User: The target is a DUF4258 domain-containing protein from Paraburkholderia.

Target sequence: MKRTLAAILIALSALCMAQPKPEPQCDRWPTNIAEGRLKKAGMLGNIDYTKTQAMQLASEKIGKEEDGEQLWREVYHITFHETNGNKVKVIAVNDAGEFECSMSAVEVFVVSKHLLSRVENDRMFKQIE

Starting minibinder: GEEIRRGLAKIASKRPEVKDMVEEALRRLNRIEKVNFSKRKLEKKKKQFKYVVSQIKLFVEGNEEDLKLLDKVIKLIDEL

Predicted structure:
Amino acid sequence: MKRTLAAILIALSALCMAQPKPEPQCDRWPTNIAEGRLKKAGMLGNIDYTKTQAMQLASEKIGKEEDGEQLWREVYHITFHETNGNKVKVIAVNDAGEFECSMSAVEVFVVSKHLLSRVENDRMFKQIE
Amino acid sequence: GEEIRRGLAKIASKRPEVKDMVEEALRRLNRIEKVNFSKRKLEKKKKQFKYVVSQIKLFVEGNEEDLKLLDKVIKLIDEL
């Protein structure tokens, strides 16, 4: 009875220690792809890299590779800040694995390009004086 | 391996904007060299590596030397 209880406790500890791998944080890869593709398409100019924002909107397990490697489909909202003050917002969809972020092509959707308002442009012009 | 790493490092040293993409390519190269994949899985991993490197080409358009270097890297992975 005591050895049976000890075996149960050891087994429970092993189950707790055998947690699934955490979802990879793969925001950099789809951000880089979106930048390159938008620049090639003429939709993005020079950007201020210190202001680039990426937020994961969703992550969904989508099955496993043949070898059991878990895959996730991840959705990112990315905001690029052009050096002229414009913003370009995109949605990027990317599949990631346990070891690499580049498990699929990145699908890039342009949500919007925000140009500076007349008020903001006038404000910036006065600062040049 | 070493020639591939040297090629990718040269691109990253010139172009800080692709450092993260080069790191993804190097991560894939390290796994291709270290993990004993089946033949079919290895070929898939090589194709995925080539895709990553081909995406770096988006940032080097207009530089013939860098394009040739990346194309050489793509060819060299098949020798692993």

Reply: Every structure and binding outcome here is predicted by computation rather than measured.

User: The first trial is K41M, in binder helix 3, where the lysine forms salt bridges with target E65 and D67. What happens?

Reply: The edit is predicted to strengthen binding and joins the parent. M41 packs against target E66 and D67, while binder K45 loses its bridge to target E100. Packing along this loop may be worth more than exposed charge pairs.

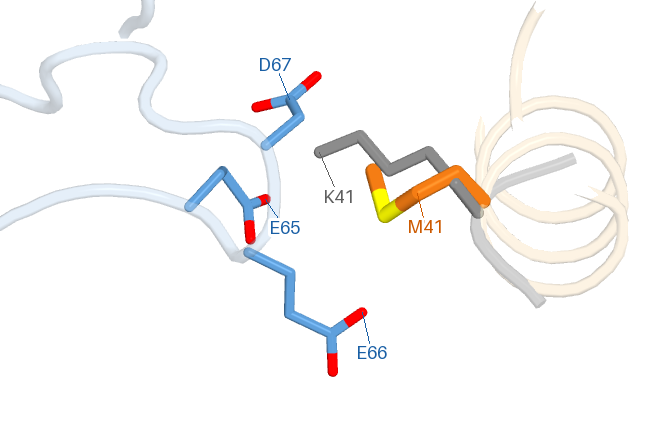
K41M beside target E65, E66 and D67, with the old side chain gray, the new one orange and target residues blue. In every panel, a dashed line is a polar contact in that particular model; the text counts only contacts that most of the models share.

User: What about Q48L/D78S? Q48, in helix 3, grazes target E65 and M103; D78, in helix 4, has no lasting contact.

Reply: Predicted affinity is much lower, so the parent stays. L48 packs on target M103, and S78 makes no contact. Binder D20 stops packing on target R28, and binder E24 loses its packing on target E100 and a hydrogen bond to S102. Helix 2 may be unsettled, but neither edit can be singled out.

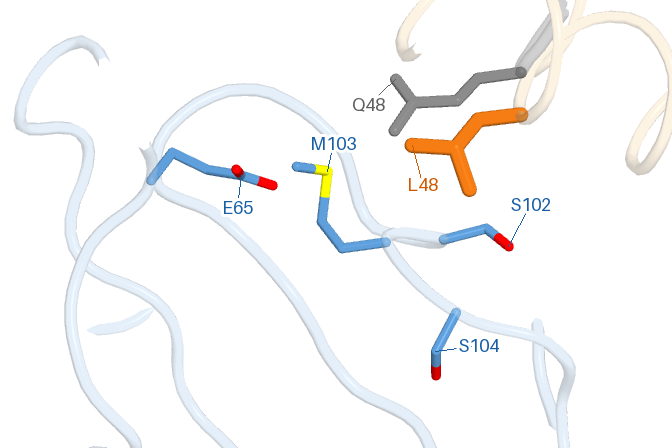
Q48L with target E65, S102, M103 and S104.

User: Next is E24D, in helix 2. The glutamate packs on target W29, E100, C101 and S102, and hydrogen-bonds to S102 and the backbone of C101 and S102.

Reply: The calculation strongly disfavors it. D24 keeps a hydrogen bond to target S102 but loses the packing and backbone bonds, and sits near the like charge of target E100. That residue now pairs with binder R27 instead of R31. Aspartate is probably too short to reach the backbone.

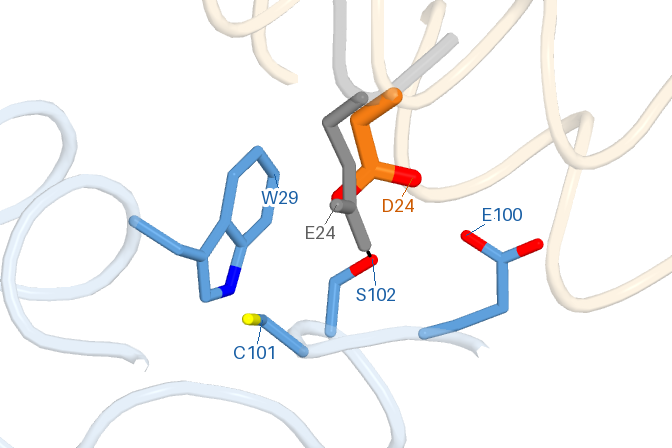
E24D with target W29, E100, C101 and S102.

User: And L58F, in helix 3, where the leucine only brushes target K40?

Reply: Predicted binding is about the same, and the parent keeps leucine. The ring finds no stable partner, so its bulk seems to add nothing.

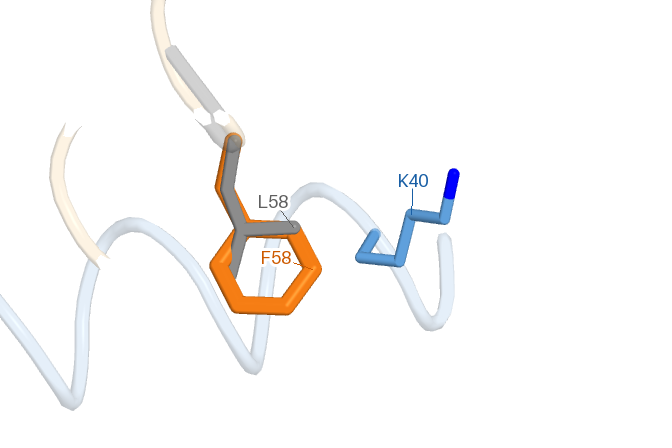
L58F near target K40.

User: How does R15H fare? This loop arginine makes no regular contact with the target.

Reply: It matches the parent in silico and is not kept. Histidine also stays clear of the target, which likely explains the tie.

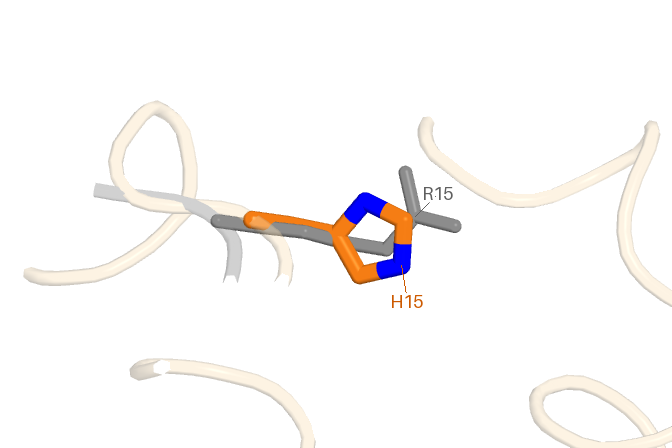
R15H, with no target residue close enough to show.

User: What does E24P do to the glutamate that holds target W29 and the E100 to S102 loop?

Reply: It is predicted to diminish binding sharply. P24 retains only the packing on target W29. Binder Y51 gains a hydrogen bond to the backbone of target V106, but binder D20 no longer packs on target R28. As with aspartate, the lost backbone bonds are a likely cause, and proline may also distort the helix.

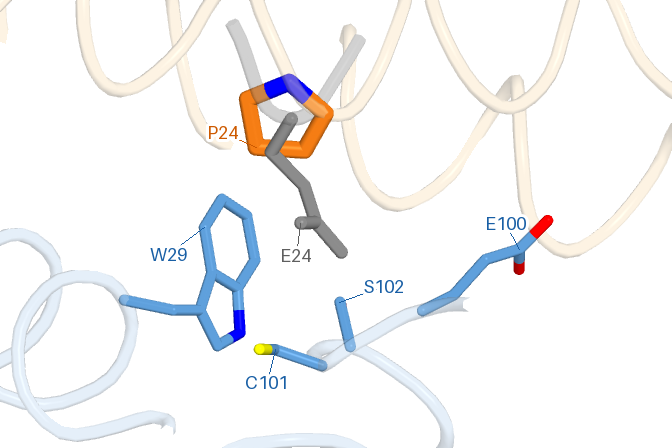
E24P with target W29, E100, C101 and S102.

User: Now F37N, at a loop position that lightly touches target D67.

Reply: The calculation has no real preference, so F37 stays. N37 has no steady contact. Binder R31 gains bridges to target D67 and E69 and packs on E100, while binder K45 loses its bridge to target E69. These shifts may offset each other.

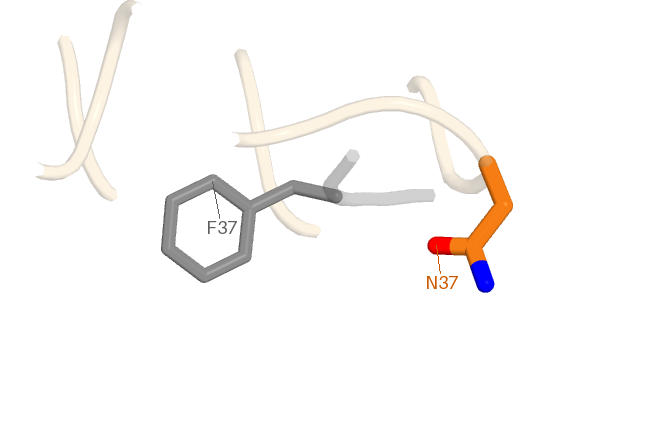
F37N, with the old binder laid onto the new pose and no target residue near enough to draw.

User: What about E24P/R40E? E24 grips target W29 and the loop around S102, while R40, in helix 3, skims target E66.

Reply: The pair greatly underperforms in silico. P24 again only packs on target W29, E40 brings a like charge near target E66, and binder R31 loses its bridge to target E100. E24P alone causes a large predicted loss, so the effect of R40E is unclear.

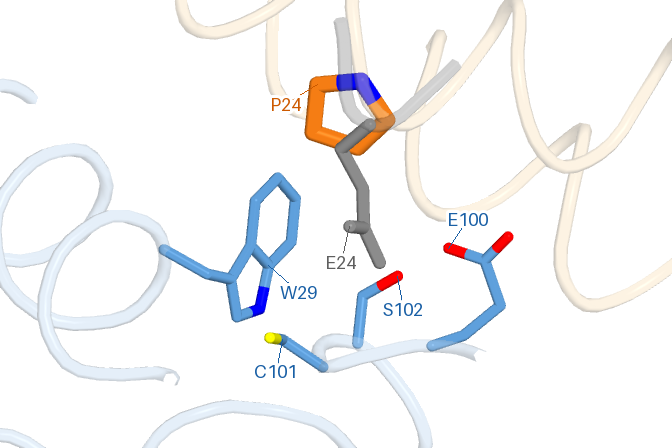
E24P with target W29, E100, C101 and S102.

User: Y51F removes the hydroxyl from a helix 3 tyrosine resting on target A105. Does that matter?

Reply: Predicted affinity hardly moves, and the parent is unchanged. F51 rests on the same alanine, suggesting the hydroxyl is dispensable.

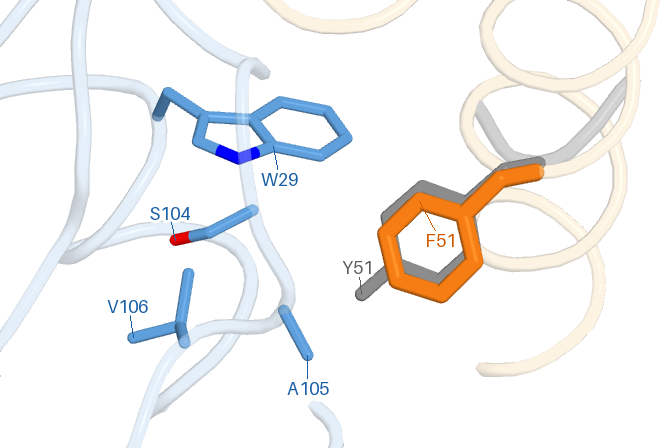
Y51F with target W29, S104, A105 and V106.

User: And E17Y, where the helix 2 glutamate lies against target Y49?

Reply: It is neutral in the calculation, so E17 remains. Y17 also lies against target Y49, and an aromatic ring apparently offers no advantage there.

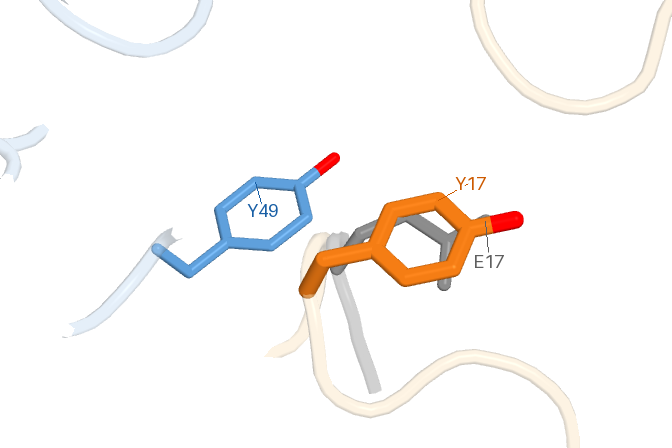
E17Y beside target Y49.

User: Next is F59R, in helix 3. The phenylalanine packs on target E35 and G36.

Reply: This is predicted to boost binding and enters the parent alongside K41M. R59 keeps that packing and adds a salt bridge to target E35 and a hydrogen bond to the backbone of target N32. Its long stem probably stands in for the ring, while the new polar bonds outweigh the nearby positive charge of target K39.

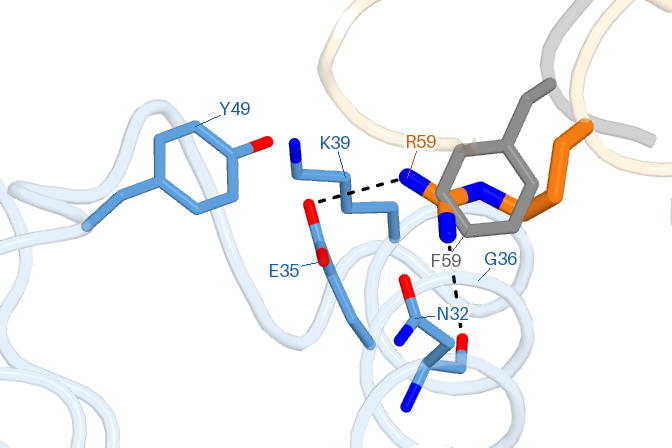
F59R with target N32, E35, G36, K39 and Y49.

User: What of E61V, at a loop glutamate that forms a salt bridge with target K40?

Reply: Modelled binding is essentially unchanged, and the edit is left out. Valine loses the bridge and replaces it with nothing, so that pairing seems to contribute little.

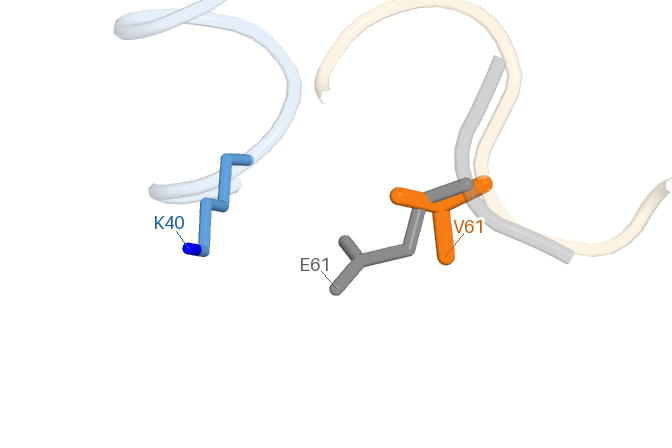
E61V near target K40.

User: How about Q55W? This helix 3 glutamine sits against target W29 and I33.

Reply: It is predicted to weaken binding, and Q55 stays. W55 packs on target I33 and R37 but leaves W29, while binder M21 gains contact with target I33. The large ring may not fit where the slender glutamine does.

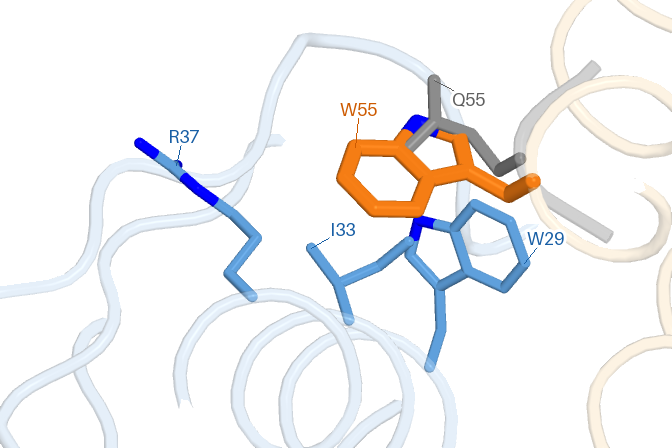
Q55W with target W29, I33 and R37.

User: Now R28H, in binder helix 2. The arginine packs on target E100 and hydrogen-bonds to both the side chain and backbone of target S102.

Reply: Predicted affinity is lower, so the edit is dropped. H28 keeps the packing and the side-chain bond but misses the backbone, perhaps for lack of reach. Elsewhere, binder K45 switches from target E69 to E100, and binder Q48 and Y51 pack on target M103 and W29, respectively.

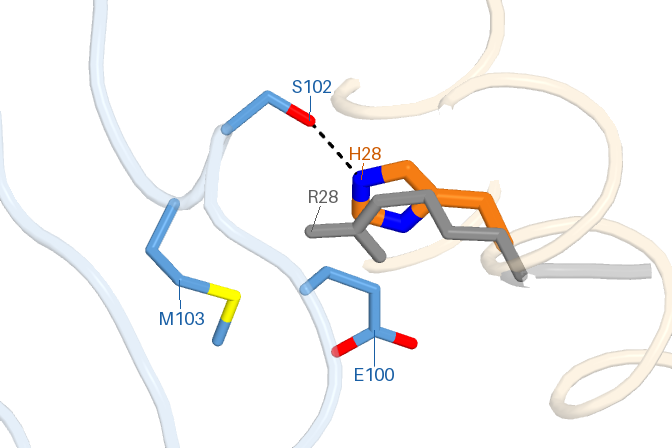
R28H with target E100, S102 and M103.

User: And E17N? In the current parent, E17 only grazes target N32 and Y49.

Reply: It performs like the parent in silico and is not adopted. N17 packs on target Y49, as tyrosine does, so this position looks tolerant.

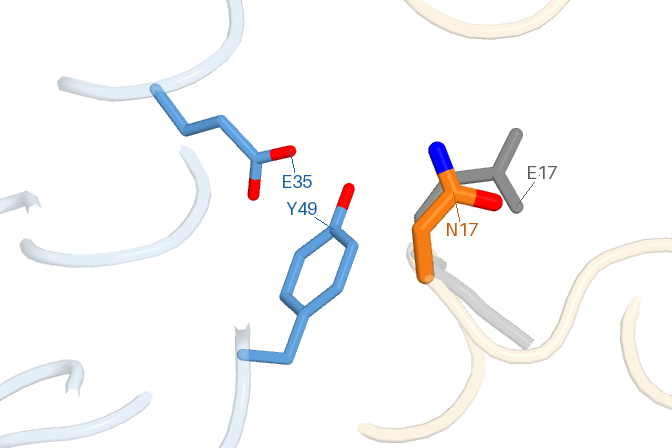
E17N with target E35 and Y49.

User: What about V18L/R28Y, both in helix 2? V18 has no stable contact, while binder R28 packs on target E100 and bonds to the side chain and backbone of S102.

Reply: The pair is favored by the calculation and carried forward. L18 stays off the target. Y28 preserves the packing and the bonds to target S102, including the backbone bond histidine misses, so reach may matter more than charge. Binder K45 regains its bridge to target E100, but that also happens with R28H. The contacts do not clearly explain the gain, and neither edit can take sole credit.

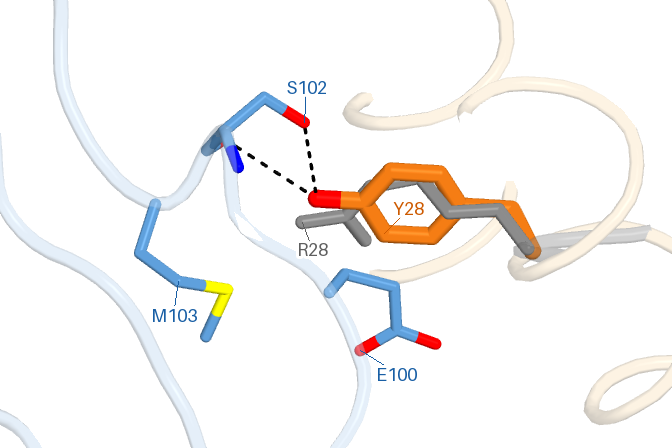
R28Y with target E100, S102 and M103.

User: Next is M21S/R27L, also in helix 2. M21 packs on target W29 and N32, and R27 brushes target F99 and E100.

Reply: This underperforms the parent in silico and is set aside. S21 still touches target W29 and now hydrogen-bonds to N32, while L27 packs on target E100. The backbone of binder E17 also bonds to target N32, and binder E23 pairs with target R28. Losing methionine's nonpolar bulk may outweigh these additions, though the edits are not tested separately.

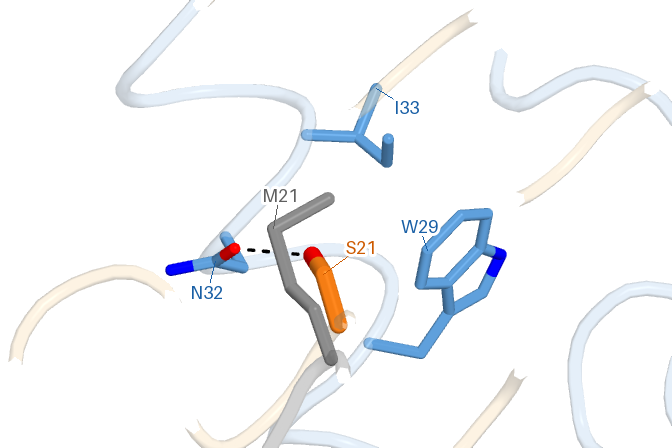
M21S with target W29, N32 and I33.

User: Which design comes out best overall?

Reply: It is V18L/R28Y/K41M/F59R, with a confidently modelled interface and much higher predicted affinity than the start.

Its sequence: GEEIRRGLAKIASKRPELKDMVEEALRYLNRIEKVNFSKRMLEKKKKQFKYVVSQIKLRVEGNEEDLKLLDKVIKLIDEL

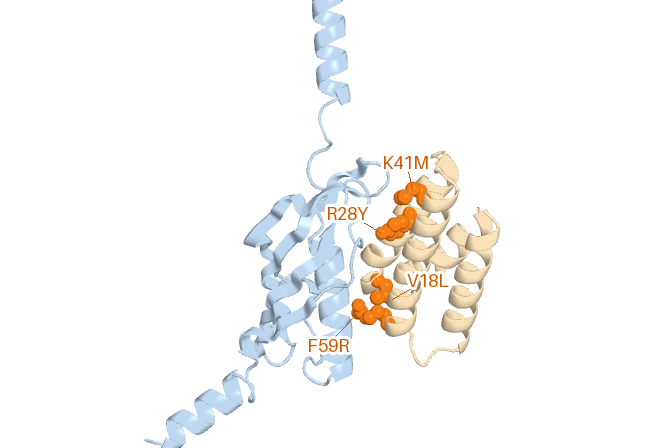
The final complex, with the target pale blue, the binder pale orange and the changed side chains as orange spheres.

User: What does this target want from a binder?

Reply: The predictions favor side chains that reach the target backbone at C101 and S102. That means glutamate at binder position 24, supported by a long hydrogen-bonding residue at 28, such as tyrosine or arginine. Around target W29, they favor keeping binder M21 and Q55, with V52 packing alongside.

At binder position 59 they favor arginine, which both packs on the target helix and pairs with its E35. At 41 they favor methionine against the acidic loop, while binder R31, R40, K44 and K45 supply the surrounding salt bridges. Binder positions 15, 17, 37, 51, 58 and 61 tolerate the replacements tried.

The calculation argues against aspartate or proline at binder position 24, histidine at 28 and tryptophan at 55, and against the combinations Q48L/D78S and M21S/R27L.